# Minibinder substitutions against vanillate O-demethylase oxidoreductase

The target was vanillate O-demethylase oxidoreductase from Mycobacteriales.

Target sequence: MITSPRSSRRPSPSPRQMVESFEIELRRSGRVVTVPSDRTALSAVRDVLPTAEFDCLRGECGACVAKVLEGIPDHRDTVLSERARQAGKRIILCVSRSATPRLVLDL

Starting minibinder: PPRRRRRGGLSEEDEEIILDMIERTINLAENGKIPPEATLRALRYLMRKYPSIRRDIEPLYRRFLRWYRRYLRQ

Predicted complex (target, then binder):
Amino acid sequence: MITSPRSSRRPSPSPRQMVESFEIELRRSGRVVTVPSDRTALSAVRDVLPTAEFDCLRGECGACVAKVLEGIPDHRDTVLSERARQAGKRIILCVSRSATPRLVLDL
Amino acid sequence: PPRRRRRGGLSEEDEEIILDMIERTINLAENGKIPPEATLRALRYLMRKYPSIRRDIEPLYRRFLRWYRRYLRQ
């Protein structure tokens, strides 16, 4: 069975893992990347935009902030306010993911 | 006649979001939650990234830098 010989029957990740993989469209560069469940959004974006900025990699300093044009972020940072998180217009790429199958960023 | 929005800059709502973020990372650093050097580098970068609010960031940066110098000396 396809689902059993590889990873389908082994214990899946914790139920708290809400996001598996998603796509990011980079609007300014015209690129699309896939963010698999085992990589950060920042790591995936840097594969095609090596100049994407970062510093702490912990979601605490704000250097990797990006503007969200479409989609709903899954925020995991500690640096955006609750109002900013609810507005969904910014994402901290080094730790946050997506609640929708696709995000569009102003990059 | 309708003019363009602020060019290349942030909307007023976006400016508030970025400034709130800056205050929060400063608070995290001052309360020992993150290394203050990361906040210093982020603030320098954010002033370059968002020139339209650099004048609002710069006083926060200078005040945090004074705090950081005292932090290093005890």

All structures and outcomes here were computed, and none was checked by experiment.

## The first helix and the target's K89, R90 and V79

The first trial combined D14→E and K33→R in the binder. D14, on the first helix, formed a salt bridge with target R90, while loop residue K33 only grazed target R58 and E60. Predicted binding was reduced. The variant could not be placed reliably, leaving the cause unclear, and the starting design remained the reference, the design to beat.

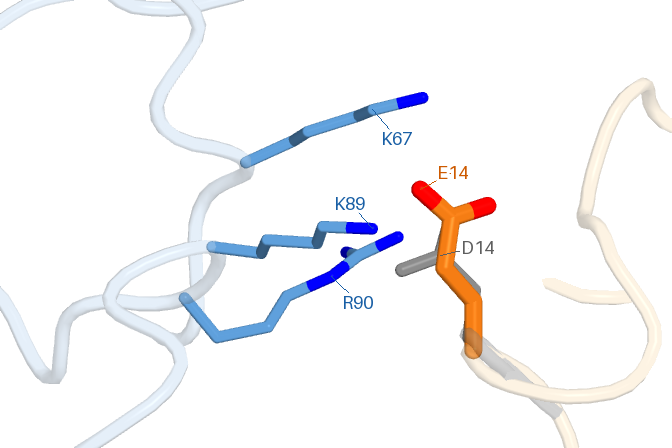
D14→E overlaid on the earlier pose, with the old side chain gray, the new one orange, and target K67, K89 and R90 blue. These views use one predicted model apiece and draw its polar contacts as dashes; the discussion ignores those that don't recur across predictions.

Next came E13→D and I17→Y on the same helix, where E13 paired with target K89 and I17 rested against target A84. Computed binding went down, and no dependable binding mode emerged. Aspartate may have been too short or tyrosine too bulky, but the trial could not separate them.

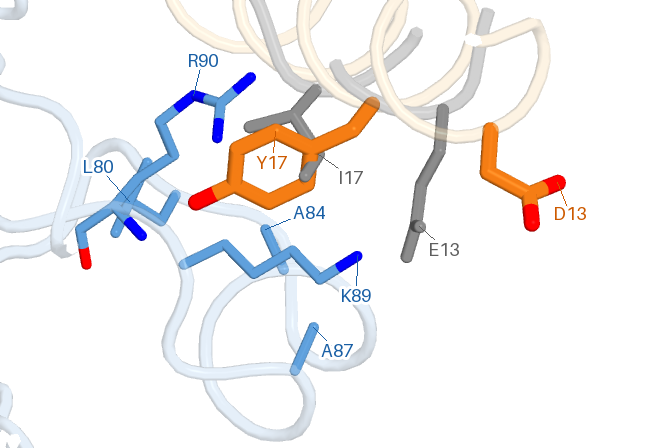
I17→Y and E13→D, with target L80, A84, K89 and R90.

R24→M replaced a first-helix arginine that lay along target V79, L80 and S81, hydrogen bonding to the backbone of the first two. The substitution was predicted to impair binding, and its contacts were uncertain. Losing a polar side chain perhaps cost more than was gained by removing a positive charge near target R85.

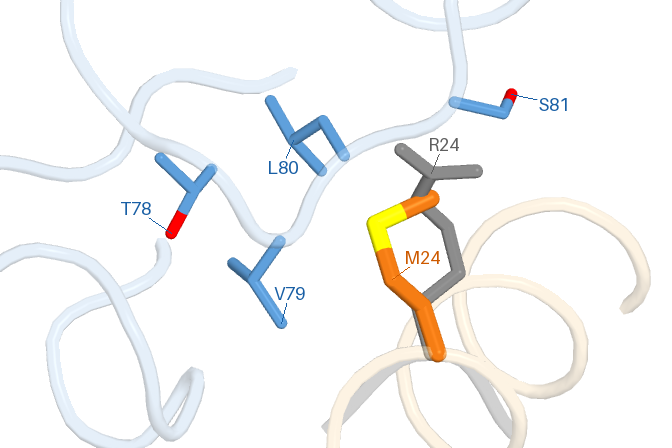
R24→M overlaid on the earlier pose, beside target V79, L80 and S81.

D14→W put an aromatic ring in place of the acid paired with target R90. Predicted binding fell, with no trustworthy pose to inspect. Tryptophan cannot form that salt bridge, which plausibly contributed.

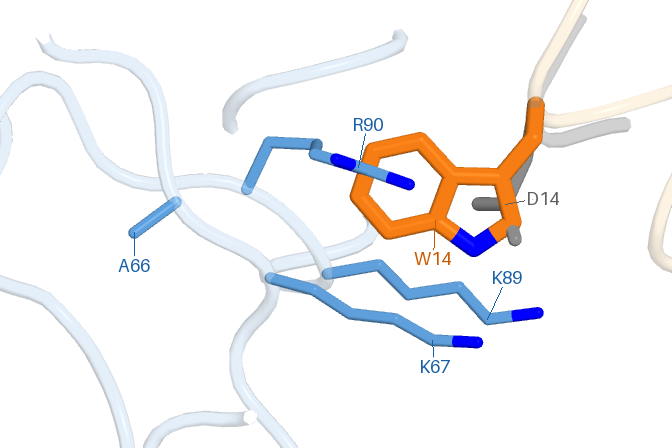
D14→W overlaid on the earlier pose, near target K67, K89 and R90.

## The target loop at E60 and C61

Binder L28, late in the first helix, leaned on target E60. With L28→M, computed binding went down. The variant's placement was unresolved, so contacts offered no explanation.

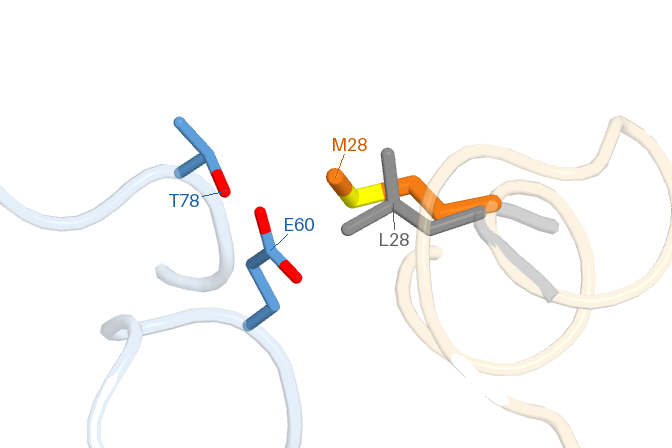
L28→M overlaid on the earlier pose, with target E60 and T78.

L28→D changed the same leucine, this time alongside R41→A, which removed a second-helix arginine bridged to target D55. Predicted binding was reduced, again without a reliable pose. Either an acid beside target E60 or the missing salt bridge could have been responsible.

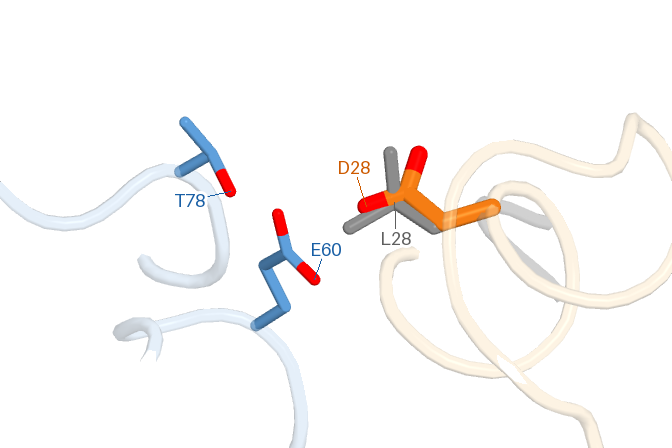
L28→D overlaid on the earlier pose, with target E60 and T78.

T25→V and L28→N were then tried together, still on the starting design. T25, a helical turn before L28, touched target C61 and hydrogen bonded to the backbone of target E60. Predicted binding was greatly improved, and this became the reference. V25 sat against target C61 and V79, while N28 hydrogen bonded to target T78 and the E60 backbone. Asparagine's neutral amide may have taken over the polar role, leaving position 25 to provide nonpolar contact, though neither substitution was tested alone.

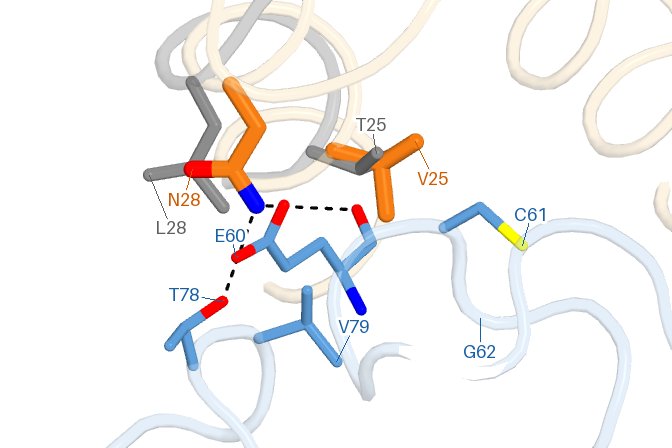
T25→V and L28→N, with target E60, C61, T78 and V79.

## The flanks at E53 and R90, and the center at C61

The next trial paired Y45→R with Y50→F. On the binder's second helix, Y45 contacted target E53 and A63, and in the following loop Y50 hydrogen bonded to target R90. Computed binding went up, and both substitutions were kept. R45 lay against target E53, F50 met target V65 and R90, and binder R41 gained contact with target D55. A positive side chain probably suited this acidic patch, although R45 showed no salt bridge and the phenyl ring may also have helped.

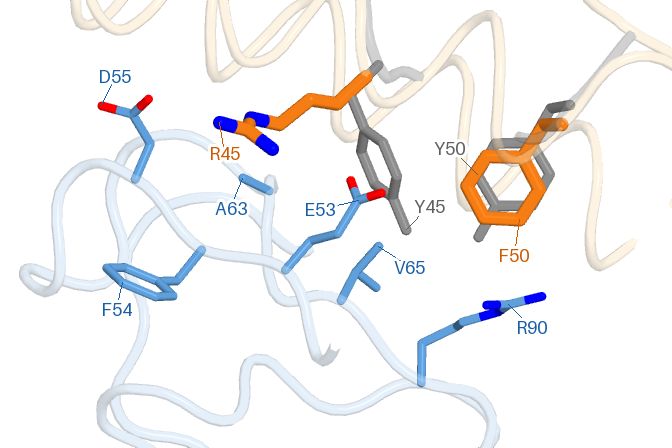
Y45→R and Y50→F, with target E53, D55, A63, V65 and R90.

I17→M swapped the branched residue touching target A84 and R90 for a flexible one. It was predicted to impair binding. M17 kept both neighbors, and binder R24 even gained a hydrogen bond to the target's V79 backbone, so the contacts did not account for the loss.

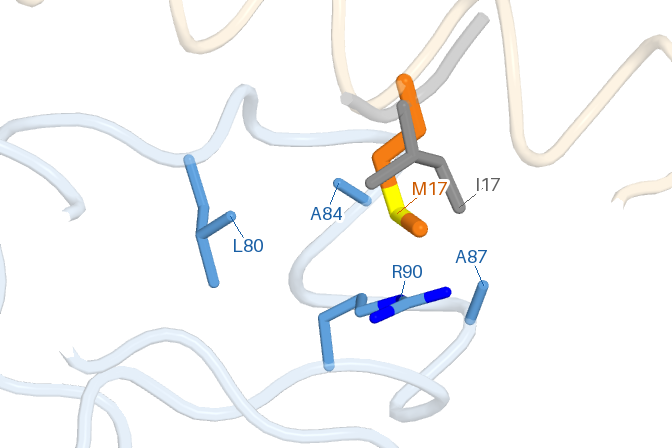
I17→M, with target L80, A84, A87 and R90.

I17→R revisited that position together with I34→V, which shortened a binder loop residue lying on target E60 and C61. Computed binding dropped sharply. The binder adopted a different pose in which neither new residue held a consistent contact. The isoleucines may have anchored the earlier arrangement, but their separate contributions were unknown.

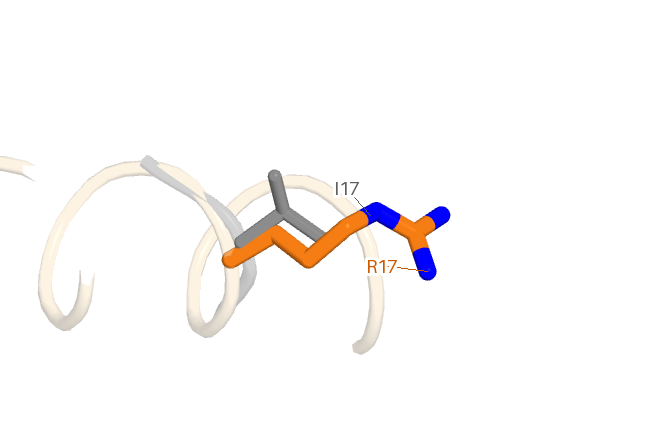
I17→R with the old binder overlaid on the new pose, and no target residue near enough to draw.

V25→Y enlarged the binder side chain facing target C61 and V79. Predicted binding was greatly reduced, and no credible complex emerged. The ring was probably too large for a spot where the helix ran close to the target.

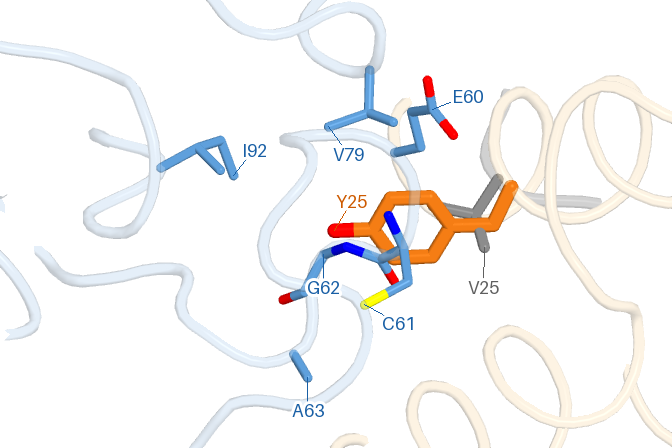
V25→Y overlaid on the earlier pose, among target C61, G62, V79 and I92.

R45→K and F50→Y altered the arginine beside target E53 and the phenylalanine against target V65 and R90. Predicted binding was essentially unchanged, so the reference kept R45 and F50. K45 still touched target E53, adding a salt bridge to target D55 and a hydrogen bond to the target's F54 backbone. Y50 touched target V65 and hydrogen bonded to R90, while binder D14 gained a bridge to target K67. The extra polar contacts may only have repaid the cost of shedding water.

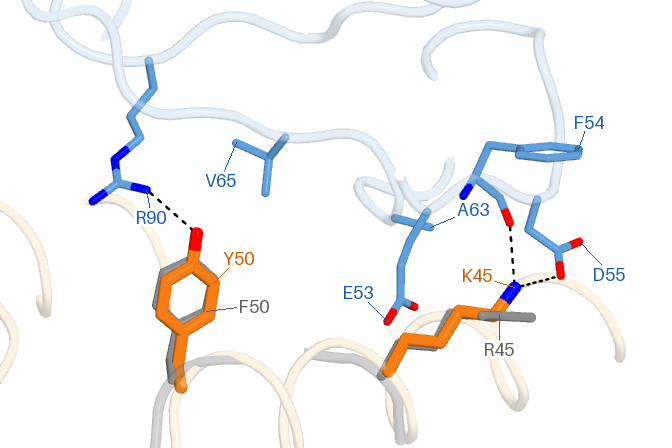
R45→K and F50→Y, with target E53, F54, D55, V65 and R90.

R45→W changed only the arginine next to target E53. Computed binding went down steeply. W45 touched target E53 and A63 and hydrogen bonded to the A63 backbone, so lost contact was not the explanation. A bulky, neutral ring presumably suited the acidic surroundings less well than a flexible cation.

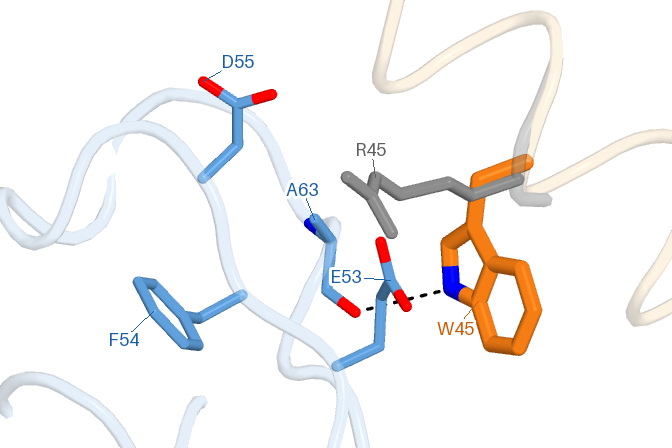
R45→W, with target E53, F54, D55 and A63.

## Around the target's D55–V65 stretch and V79

R24→Q was combined with A38→S. In the reference, R24 lay on target V79 and S81, and A38, on the second helix, scarcely reached target D55. The pair was predicted to improve binding and was carried forward. Q24 retained the V79 contact, and the S38 hydroxyl hydrogen bonded to D55. That bond may explain the gain. Glutamine also removed a charge while staying polar, unlike the earlier methionine, but its own effect was not isolated.

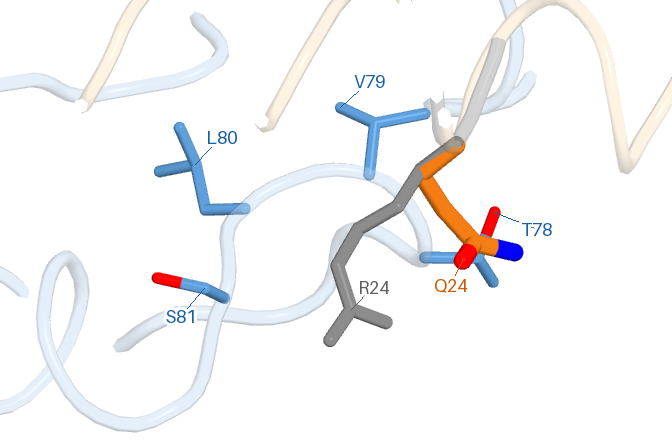
R24→Q, with target T78, V79, L80 and S81.

I34→E and F50→W changed two binder loop residues, the first resting on target E60 and C61 and the second on target V65 and R90. Predicted binding was strongly reduced. E34 formed a salt bridge with target R58 but lost C61 and sat against the like-charged E60. W50 kept only target V65, and binder D14 gained a bridge to target K67. Repulsion, lost packing or both likely outweighed the new ion pairs.

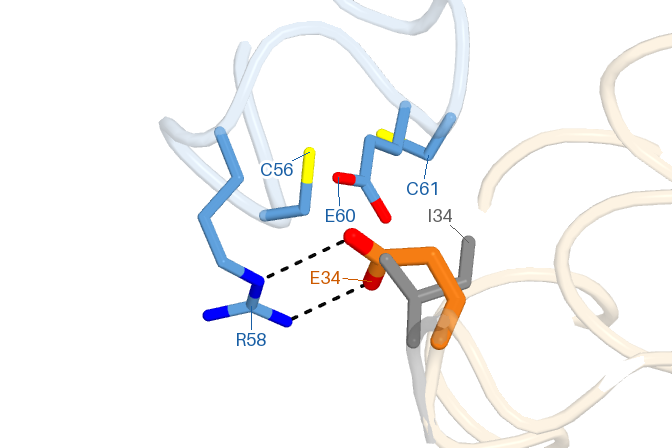
I34→E, with target C56, R58, E60 and C61.

V25→A trimmed the valine that contacted target C61 and V79. Computed binding went up, and alanine entered the reference. A25 touched only C61, but binder A42 now reached target A63. Binder N28 settled against target E60, and its hydrogen bond to target T78 shifted to that residue's backbone. The smaller side chain apparently let both helices seat more closely, consistent with the result for tyrosine.

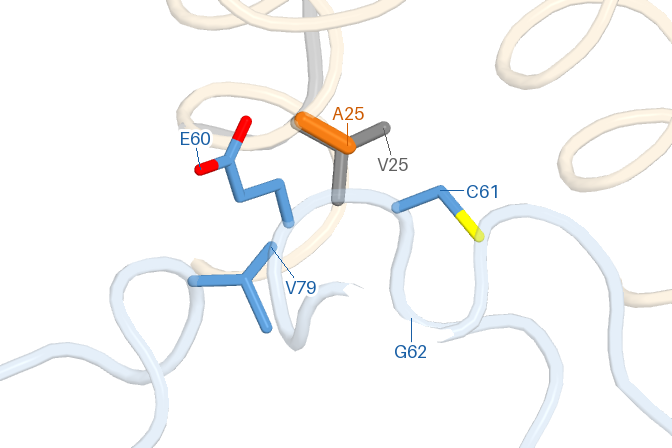
V25→A, with target E60, C61, G62 and V79.

K33→R was paired with K49→Q. Binder K33 by now lay against target E60 and hydrogen bonded through its own backbone to target R58, while K49, on the second helix, bonded to the target's V65 backbone. Predicted binding stayed about the same, and neither substitution was kept. R33 preserved the lysine's contacts and added a salt bridge to E60, whereas Q49 only brushed V65. A gain and a loss may have canceled, or both may have mattered little.

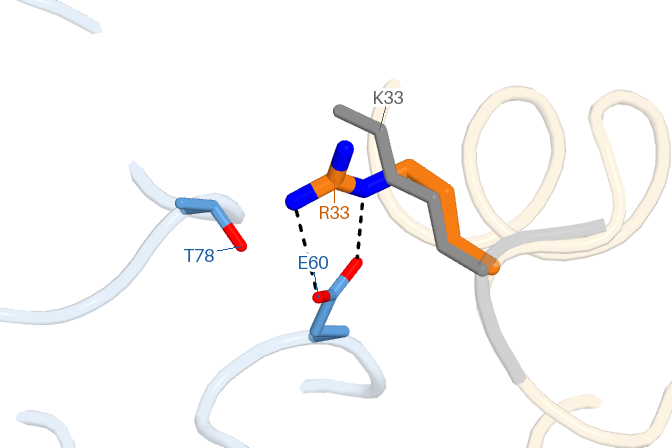
K33→R, with target E60 and T78.

## The whole interface

The best design carried R24→Q, T25→A, L28→N, A38→S, Y45→R and Y50→F. Its predicted binding was greatly improved over the start, and its interface was modelled with confidence.

Final sequence: PPRRRRRGGLSEEDEEIILDMIEQAINNAENGKIPPESTLRALRRLMRKFPSIRRDIEPLYRRFLRWYRRYLRQ

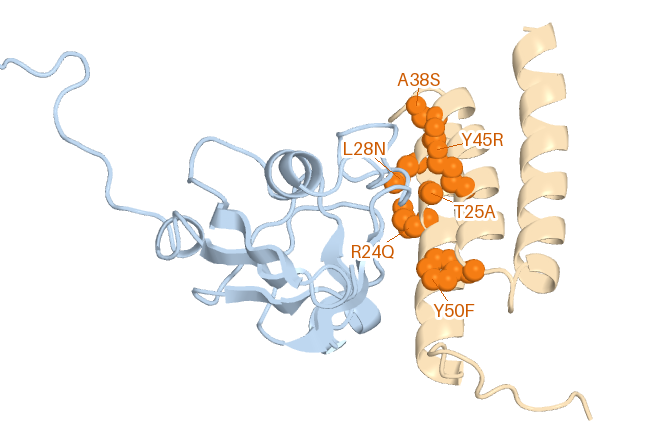
The final complex, with the target pale blue, the binder pale orange and side chains that differ from the start as orange spheres.

At the center, the predictions favored a small side chain at binder position 25, ideally alanine, against target C61, together with an amide at 28 to bond to the target's E60 and T78 backbone. Nonpolar binder residues supplied the surrounding packing: I34 and A42 on target C61, I17 and I18 along target R90, and M21 on target G62, V65, V79 and L80. Of these, I18, M21 and A42 were never varied.

Toward the target's acidic E53 and D55, the favored designs offered serine at 38, arginine at 41 and arginine or lysine at 45. Toward target R90, they kept aspartate at 14 and phenylalanine or tyrosine at 50, and beside target V79 they kept position 24 polar.

The predictions disfavored tryptophan at 14 or 45, tyrosine at 25, and methionine at 17, 24 or 28. Acids at 28 or 34, beside target E60, also appeared best avoided, although that evidence came only from paired substitutions. Overall, close fit and compatible charge seemed to matter more to computed binding than extra salt bridges.